Recognition of pyridoxine 5'-phosphate synthase by a nanobody

An arginine projects from a helix of pyridoxine 5'-phosphate synthase from Terasakiella pusilla, offering a positive charge beside exposed leucines and a loop tryptophan. This patch is the target of a nanobody, the binder. All structures and binding outcomes here are computed predictions, and none has been measured.

Target sequence: MTALSININKIALLRNQRENDVIDLADYAVQALEAGADGITVHPRPDERHVRFDDLSVLAEVIKTYRQKRSVELNVEGYPSEAFLEHVLKIAPDQVTLVPDPPEAKTSEFGWNVAQNAAFLTEVIGRLKAHGCRVSLFLDPDSSQLSPAAEVGADCVELHTGDFAQAYVQGRAQDEVHRYVQVALLARSYGLKVNAGHDLNKSNLKFLTSHIPWLHEVSIGHALIADCLSMGMVNCVRAYKGKMRRSMIQAAKSA

Starting nanobody: QVQLQESGGGLVQAGGSLRLSCAASGTISSINIMGWYRQAPGKERELVAGILSSGFTAYADSVKGRFTISRDNAKNTVYLQMNSLKPEDTAVYYCAVEQFDEENPDEVKKYWGQGTQVTVSS

Folding the sequences together gives this model.
């Protein structure tokens, strides 16, 4: 079954709005894991507007402690600057998701041009894997970067699901999901695991996972945290896991 | 235990067509991928086309528009229709089946055929 990773950036954002102890980022991470989440995802950016680099050691300790109960993971996302790598190599999270961050880009909006960055990514991935990290590359949902991703030594690709999420709202999910299925099939043929993230929510997650049964992991942030405002973290994570279980039952019936 | 039997290879002139078949015997899971790979001399094996048990397909860029994959679930048989063949399509073509455990999709059993030669002459 597809792993659920909780992106807690938005909780860290809220924590940063006041200098007090009302919001404990580690406590919410523990709640998510206790509710059945398979991991925690964070994206420390250079300006530290939500997750800060100092949060990484706290969350790594949460994961290390909780892993004594069951298999759970820490995933750290970011552009592989030397500053980012220094923090990540010390922490050695279970997974690192590399995102492009050129000066003209609006960050996380676009996937890597892997072929154009092959030498750089090969070197970075080599360093991360030598420290025990599984490496995922953030990609647009098109096949052109899959062979390059495998060649540079990536373990996974994470497909940008923003276009799918928009198509779902517009009633075009069936047509758009076909694009993701094709890319996911090809990725698998290269030995790449397929992750997904960006704008996923309870409803579109069930649809996506029912069409891609081999999907390895989803990382969900904004919509899940918004749902937590009315449900609480524990009930919310359980609801998302429930949607994923039902999608697997539906996929088996369709096969 | 899945066994795969390919057929339909041969020698053909450039621009011609061939149809490959692969019959699978044994127990096949409800969630599976059937596909065709090829390996030219001195090159690595590469995906040509895949088809999910749901009927969704994917193609290598080099064959899109020329090759069509299909399956007959009642016969557990996958087909590759190869049109507009080029000399660079010359390879041994292998049938493959990947089976998924519904509870752990990372535990995949992959089975290969023995291969069938396709030779495209100029």
């Amino acid at each position: 079954m597809t792993a659920l990773s909780i992106n807690i950036n938005k909780i860290a954002l809220l924590r940063n709005q006041r200098e007090n102890d009302v919001i404990d980022l580690a406590d919410y991470a523990v709640q998510a894991l206790e509710a059945g989440a398979d991991g925690i995802t964070v994206h420390p950016r250079p300006d530290e507007r939500h997750v800060r680099f100092d949060d990484l050691s706290v969350l790594a300790e949460v994961i290390k402690t909780y892993r004594q109960k069951r298999s759970v993971e820490l995933n750290v996302e970011g552009y592989p600057s030397e500053a980012f790598l220094e923090h990540v190599l010390k922490i050695a999270p279970d997974q690192v998701t590399l995102v492009p961050d050129p000066p003209e880009a609006k960050t996380s909006e676009f996937g890597w041009n892997v072929a154009q960055n092959a030498a750089f990514l090969t070197e970075v991935i080599g360093r991360l894997k030598a420290h025990g990290c599984r490496v995922s590359l953030f990609l647009d949902p098109d096949s052109s970067q899959l062979s390059p991703a495998a060649e540079v030594g990536a373990d996974c690709v994470e497909l940008h699901t923003g276009d799918f999420a928009q198509a779902y709202v517009q009633g075009r999910a069936q047509d758009e999901v076909h694009r993701y299925v094709q890319v996911a099939l090809l990725a698998r043929s290269y030995g790449l695991k397929v992750n997904a993230g960006h704008d996923l929510n309870k409803s579109n997650l069930k649809f996506l996972t029912s069409h891609i049964p081999w999907l390895h992991e989803v990382s969900i942030g904004h919509a899940l945290i918004a749902d937590c405002l009315s449900m609480g973290m524990v009930n919310c994570v359980r609801a998302y896991k429930g949607k994923m279980r039902r999608s697997m039952i539906q996929a088996a019936k369709s096969a | 235990q899945v066994q795969l039997q390919e057929s339909g290879g041969g020698l053909v002139q450039a621009g011609g067509s061939l149809r490959l078949s692969c019959a699978a015997s044994g127990t096949i899971s409800s969630i599976n991928i059937m596909g065709w790979y090829r390996q030219a001399p001195g090159k690595e094996r590469e995906l040509v086309a895949g088809i999910l048990s749901s009927g969704f397909t994917a193609y290598a860029d080099s064959v899109k528009g020329r090759f069509t994959i299909s399956r007959d679930n009642a016969k557990n048989t996958v087909y590759l229709q190869m049109n507009s063949l080029k000399p660079e399509d010359t390879a041994v073509y292998y049938c493959a089946v990947e089976q998924f455990d519904e509870e752990n999709p990372d535990e995949v059993k992959k089975y290969w055929g023995q291969g069938t030669q396709v030779t495209v002459s100029s």

Numbering is sequential along each chain and follows no antibody scheme. Mutations are always in the binder, while Met1 and all residues numbered above 122 belong to the target. Each variant is built on and compared with the best design so far, called the reference.

1. Tyrosine 59 to isoleucine in CDR2 accompanies glutamate 98 to tyrosine in CDR3. Tyr59 grazes the target's Leu186, and Glu98 forms a salt bridge with Arg188. The variant ranks far worse, and no reliable binding pose emerges. Losing the charge that pairs with the arginine is a plausible cause, though neither mutation is tested alone.

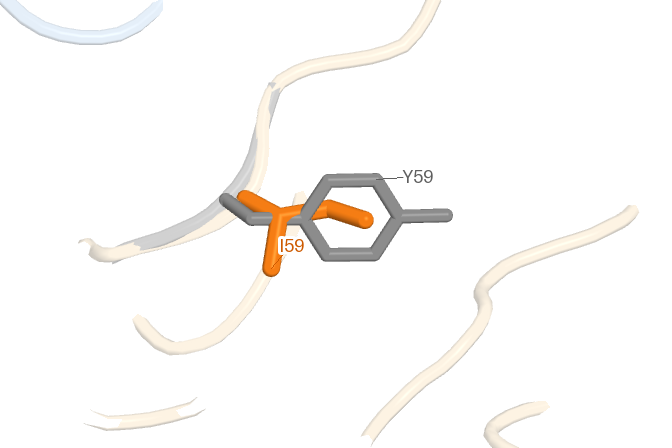
Tyrosine 59 to isoleucine, laid onto the reference pose with no target residue close enough to draw; close-ups show old side chains gray, new ones orange and target residues blue. These views use one predicted model apiece and draw its polar contacts as dashes; some don't hold up in repeat predictions, and the text doesn't count them.

2. Threonine 57 to phenylalanine and tyrosine 59 to leucine alter marginal CDR2 contacts, while phenylalanine 100 to histidine replaces a CDR3 ring lying against Arg188 and Trp214. Predicted affinity is essentially unchanged, and the reference stays. Positions 57 and 59 remain marginal, and His100 keeps only Trp214. Added packing elsewhere, including binder Ile33 against Arg188, may compensate.

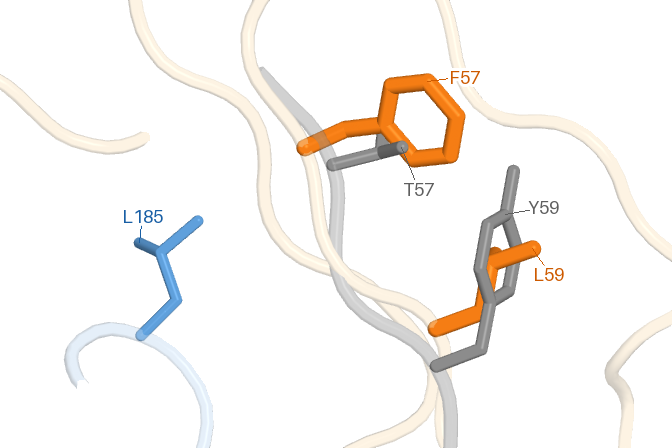
Threonine 57 to phenylalanine and tyrosine 59 to leucine, with the target's Leu185.

3. Asparagine 32 to proline changes a CDR1 residue with no steady target contact, and phenylalanine 100 to tyrosine adds a hydroxyl to the ring on Arg188 and Trp214. A large predicted loss follows, with no dependable pose. Proline may distort CDR1, or the hydroxyl may fit poorly in nonpolar surroundings.

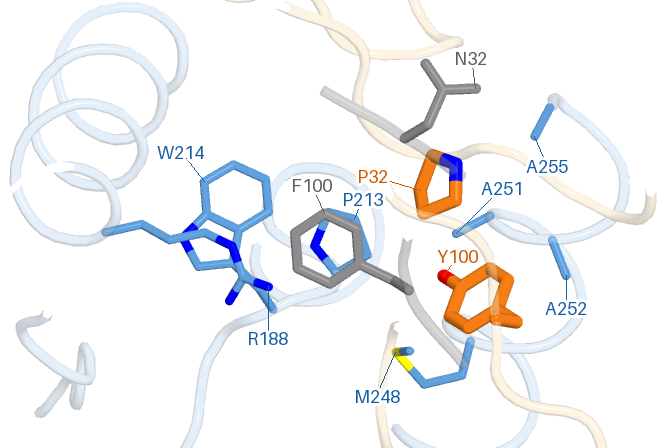
Phenylalanine 100 to tyrosine and asparagine 32 to proline, with target residues including Arg188, Pro213 and Trp214.

4. Glutamate 107 to proline replaces a CDR3 residue that has no lasting contact with the target. The variant ranks better and becomes the reference. Pro107 makes no steady contact either, so the interface does not explain the result. Proline restricts backbone rotation and may steady the loop.

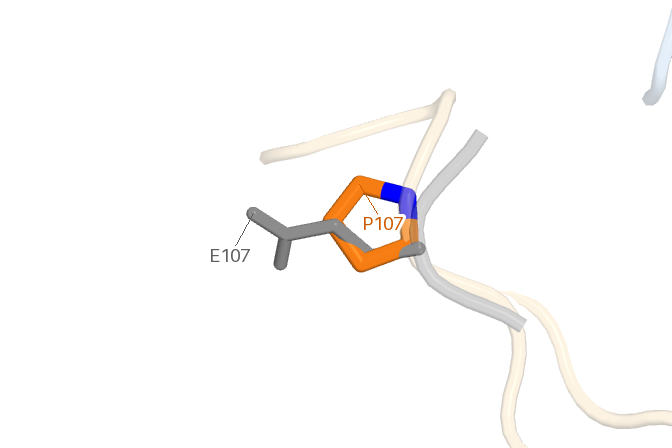
Glutamate 107 to proline, with no target residue near enough to draw.

5. Serine 53 to threonine, glutamate 98 to aspartate and aspartate 106 to serine come together. In the reference, Ser53 of CDR2 has no steady partner, Glu98 pairs with Arg188, and Asp106 of CDR3 hydrogen-bonds to His216. The set is expected to enhance affinity and is carried forward. Thr53 rests against Ala255, Asp98 keeps the salt bridge, and Ser106 keeps the bond to His216. The backbone of binder residues 105 to 107 now hydrogen-bonds to Arg188, and Pro105 meets the target's Pro213. The shorter acid may let the loop close around the arginine, but no mutation can be credited separately.

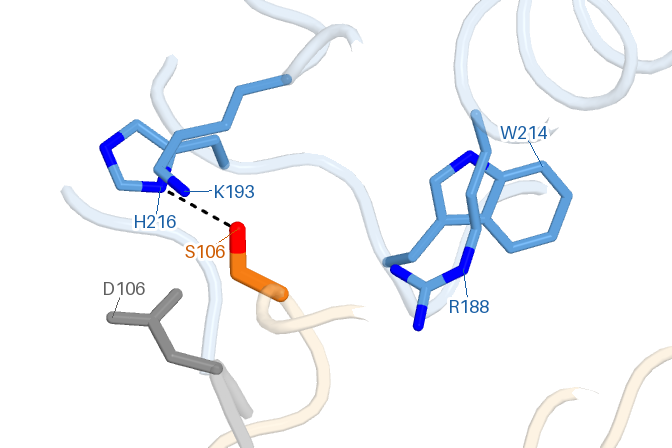
Aspartate 106 to serine, with the target's Arg188, Lys193, Trp214 and His216.

6. Phenylalanine 100 to histidine now appears alone, again replacing the ring against Arg188 and Trp214. By the model, this variant is much less likely to bind, and its pose is uncertain. The more polar ring may suit this surface poorly. Since variant 2 tolerates histidine, the cost appears to depend on the rest of the binder.

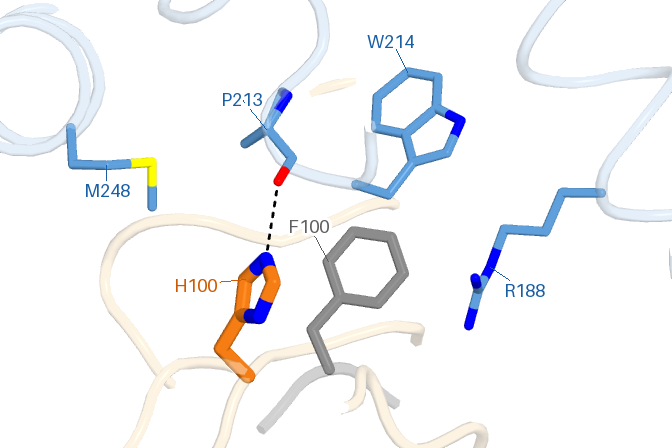
Phenylalanine 100 to histidine, with the target's Arg188, Pro213, Trp214 and Met248.

7. The mutations are isoleucine 31 to phenylalanine, glycine 50 to tyrosine and proline 107 to aspartate. Ile31 of CDR1 nestles against Pro213, Ala251, Ala252 and Ala255, Gly50 of CDR2 skims Leu185, and the Pro107 backbone bonds to Arg188. Predicted affinity is far lower, and the model settles on no pose. The new rings may crowd the interface, and removing the proline may loosen CDR3.

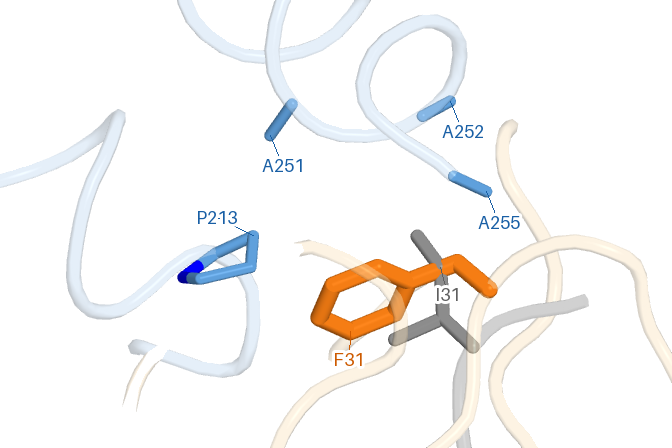
Isoleucine 31 to phenylalanine, with the target's Pro213, Ala251, Ala252 and Ala255.

8. Phenylalanine 56 to glycine removes a CDR2 ring that covers His178, Val181 and His211, and phenylalanine 100 to leucine trims the side chain on Arg188 and Trp214. The result is a predicted gain and a new reference. Gly56 only brushes Val181 and Leu185, while Leu100 retains Trp214 but leaves Arg188. The contacts, being reduced, do not explain the gain. Glycine may ease the CDR2 turn, or leucine may fit better while staying nonpolar.

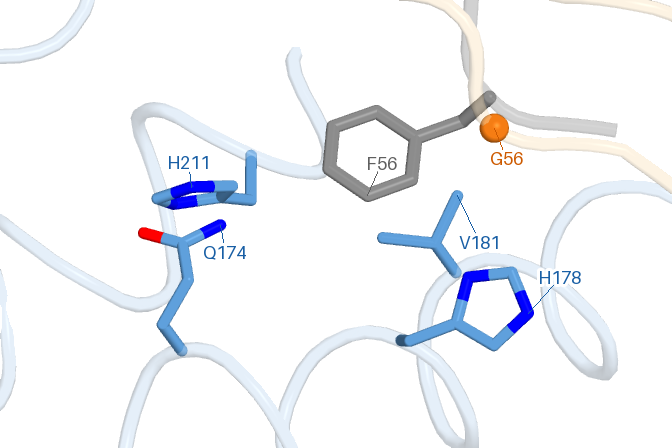
Phenylalanine 56 to glycine, with the target's Gln174, His178, Val181 and His211.

9. Isoleucine 33 to valine shortens a CDR1 residue touching Leu185 and Trp214, and leucine 52 to isoleucine reshapes a CDR2 residue on Trp214. The pair ranks much worse and yields no trustworthy pose. Both replacements remain hydrophobic, which suggests that exact length or branching matters at one or both positions.

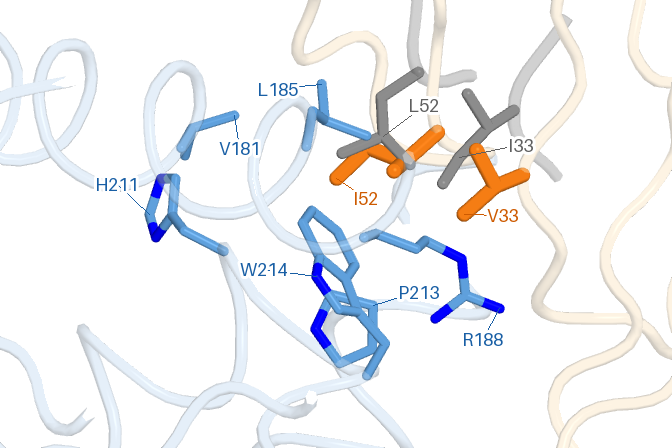
Leucine 52 to isoleucine and isoleucine 33 to valine, with target residues including Leu185 and Trp214.

10. Isoleucine 33 to leucine joins leucine 100 to aspartate and serine 106 to asparagine. Ile33 and Leu100 both lean on Trp214, and Ser106 bonds to His216 and, through its backbone, Arg188. These mutations are expected to reduce affinity sharply, and no clear pose is found. A carboxylate against the tryptophan is a likely liability, although the other mutations may contribute.

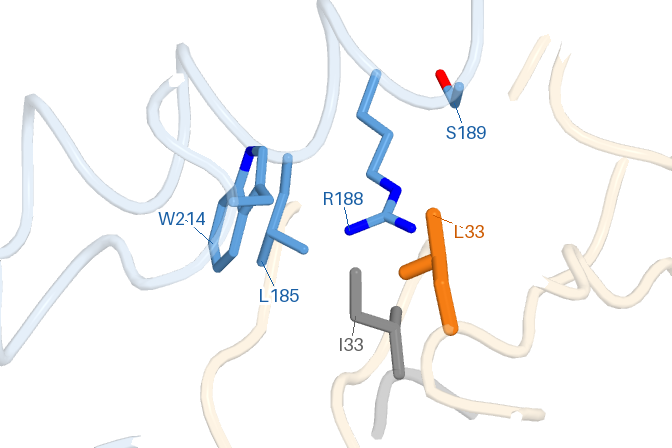
Isoleucine 33 to leucine, with the target's Leu185, Arg188, Ser189 and Trp214.

11. Threonine 53 to serine, aspartate 98 to glutamate and leucine 100 to phenylalanine restore starting residues where the reference contacts Ala255, Arg188 and Trp214, respectively. The predicted loss is large. Each position keeps its partner, but Pro105 loses its backbone bond to Arg188 and its packing on Pro213 and Trp214. The bulkier residues at 98 and 100 may push this part of CDR3 away.

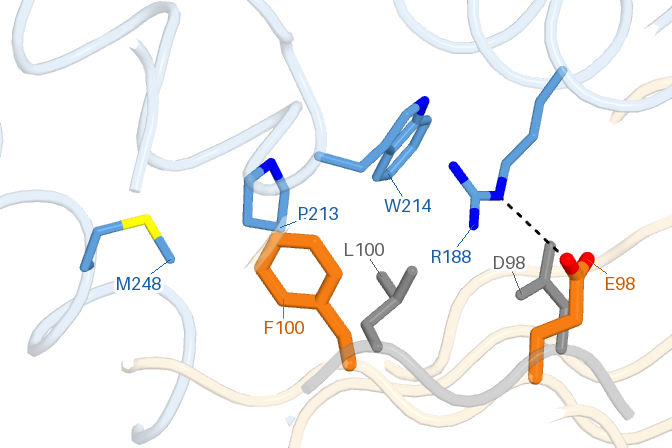
Leucine 100 to phenylalanine and aspartate 98 to glutamate, with the target's Arg188, Pro213, Trp214 and Met248.

12. Asparagine 104 to aspartate, serine 106 to arginine and proline 107 to alanine all fall in CDR3. Asn104 grazes Met1, the backbones of Ser106 and Pro107 bond to Arg188, and Ser106 also bonds to His216. The variant ranks about level with the reference, which is retained. Asp104 bonds to the Met1 backbone, and Arg106 bonds to the backbones of Met1 and His216 while lying along Trp214 and Leu215. However, the loop's backbone bonds to Arg188 disappear, and binder Lys110 approaches that like charge, so the effects may cancel.

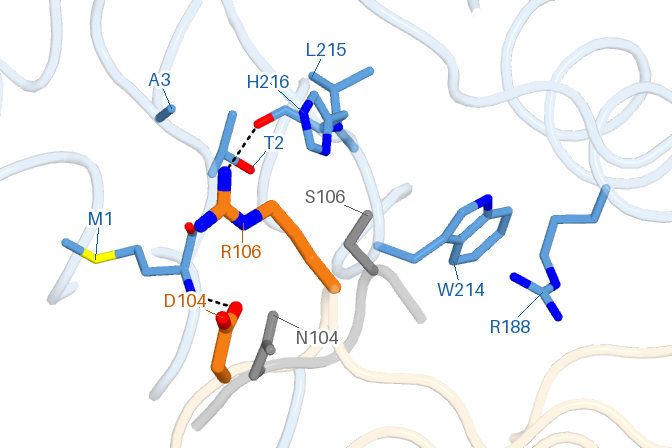
Serine 106 to arginine and asparagine 104 to aspartate, with target residues including Met1, Arg188, Trp214 and His216.

13. Glycine 56 to phenylalanine and glutamate 102 to glycine replace residues with only glancing contacts, Gly56 with Val181 and Leu185, and Glu102 of CDR3 with Met248. Predicted affinity is lower. Phe56 recovers His178, Val181 and His211, but Pro105 slips off Pro213 and binder Val108 off Arg188. The ring may shift the binder, or glycine may make CDR3 too flexible.

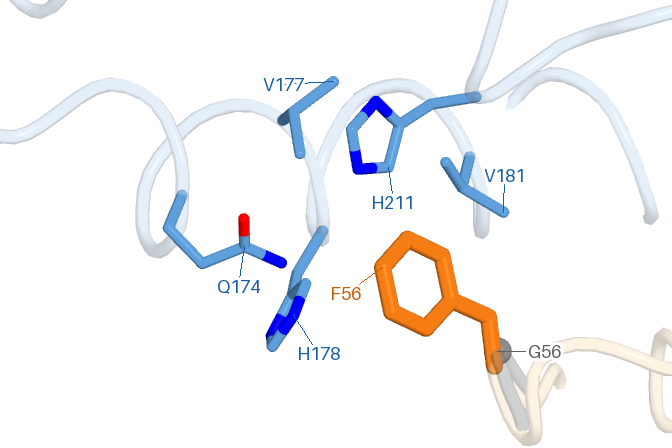
Glycine 56 to phenylalanine, with target residues including His178, Val181 and His211.

14. Aspartate 98 to proline removes the acid paired with Arg188. This single mutation ranks far worse and leaves the pose unresolved. Together with variant 1, it suggests that the salt bridge is important, though proline could also disturb the backbone.

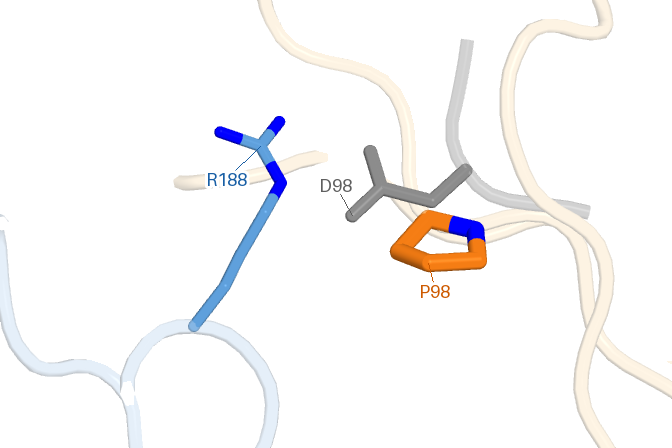
Aspartate 98 to proline, laid onto the reference pose beside the target's Arg188.

15. Serine 30 to threonine alters a CDR1 residue at the edge of Ala255, and alanine 58 to asparagine enlarges a CDR2 residue tucked against Gln182, Leu185 and Leu186. The model finds binding much less likely and offers no firm pose. Position 58 is the likelier cause, since a larger, polar side chain should fit poorly against the leucines.

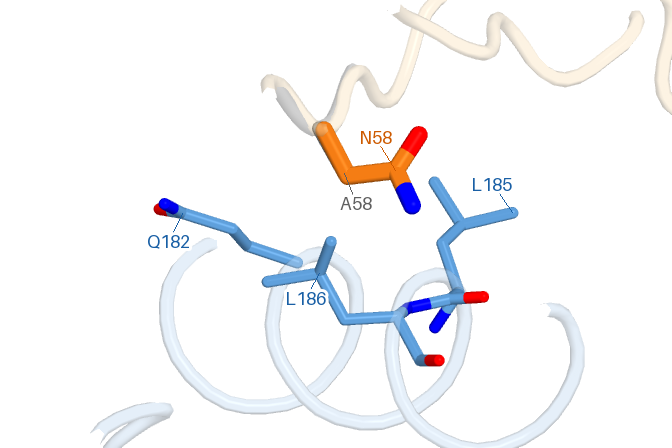
Alanine 58 to asparagine, laid onto the reference pose with the target's Gln182, Leu185 and Leu186.

16. Glycine 56 to phenylalanine is combined with alanine 58 to aspartate and serine 106 to aspartate. Gly56 skirts Val181 and Leu185, Ala58 sits against the same helix, and Ser106 bonds to Arg188 and His216. Predicted affinity falls steeply. The binder adopts a different pose, with Phe56 on Ser143 and Leu186, Asp58 hydrogen-bonded to Tyr190, and Asp106 without a steady partner. Phe56 and Asp106 both occur in the original pose, so the charge at 58 is the chief suspect.

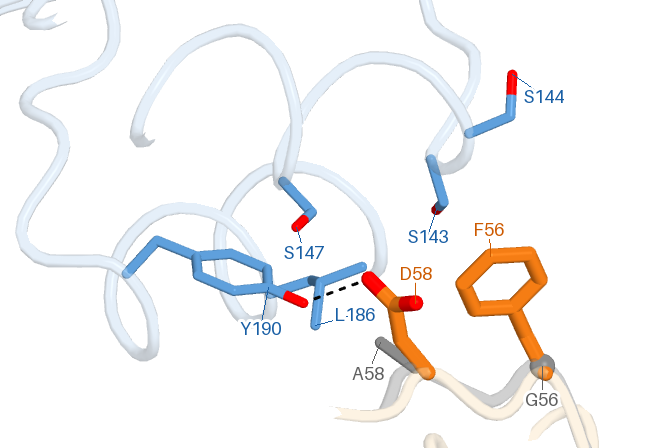
Alanine 58 to aspartate and glycine 56 to phenylalanine, with the old binder laid onto the new pose and target residues including Ser143, Leu186 and Tyr190.

17. Lysine 109 to asparagine removes a CDR3 charge that only just reaches Arg188. Predicted affinity barely moves, and the reference stands. Asn109 is equally peripheral, which probably explains the indifference.

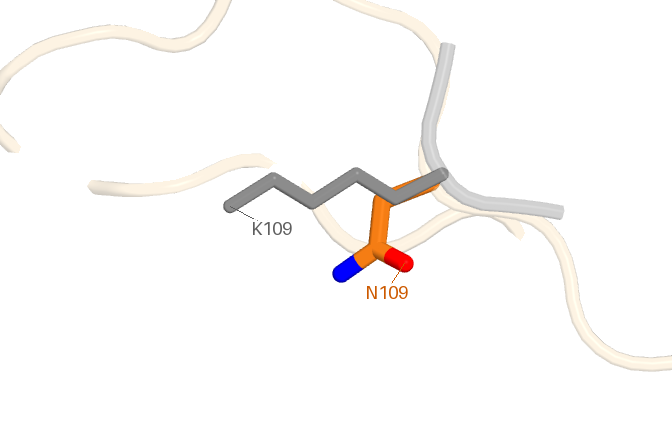
Lysine 109 to asparagine, with no target residue within drawing distance.

The best design overall is variant 8, which carries Thr53, Gly56, Asp98, Leu100, Ser106 and Pro107. It ranks far better than the starting nanobody, and its interface is predicted with confidence.

Final nanobody: QVQLQESGGGLVQAGGSLRLSCAASGTISSINIMGWYRQAPGKERELVAGILTSGGTAYADSVKGRFTISRDNAKNTVYLQMNSLKPEDTAVYYCAVDQLDEENPSPVKKYWGQGTQVTVSS

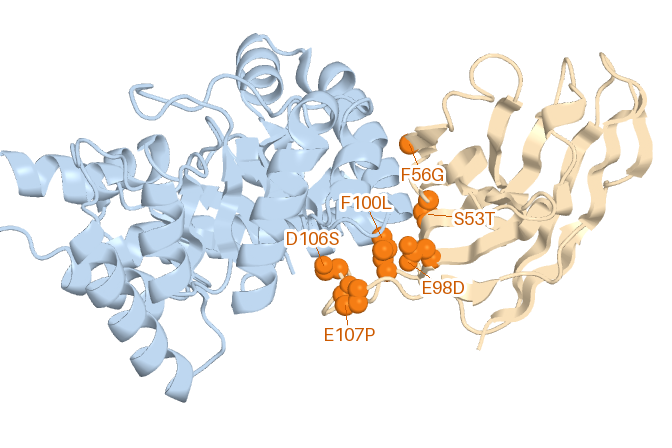
The final complex, with the target pale blue, the binder pale orange and side chains that differ from the start as orange spheres.

Against this target, the predictions favor a binder that surrounds Arg188 with a short acid at 98, backbone hydrogen bonds from 105 to 107, and Val108 alongside. Proline suits 107, and serine at 106 reaches His216. Trp214 calls for closely fitted aliphatic side chains, namely Ile33, Leu52 and Leu100, with Pro105 beside them. Position 58 is best kept small and nonpolar against Leu185 and Leu186, while Ile31 and Thr53 cover the target's C-terminal alanines. A ring at 56 appears dispensable.

The predictions argue against removing the acid at 98, placing polar or charged groups at 58 or 100, and reshaping the side chains at 33 and 52, although much of this evidence comes from combined mutations. Extra contacts elsewhere bring no predicted gain in the variants where CDR3 loosens its hold on Arg188.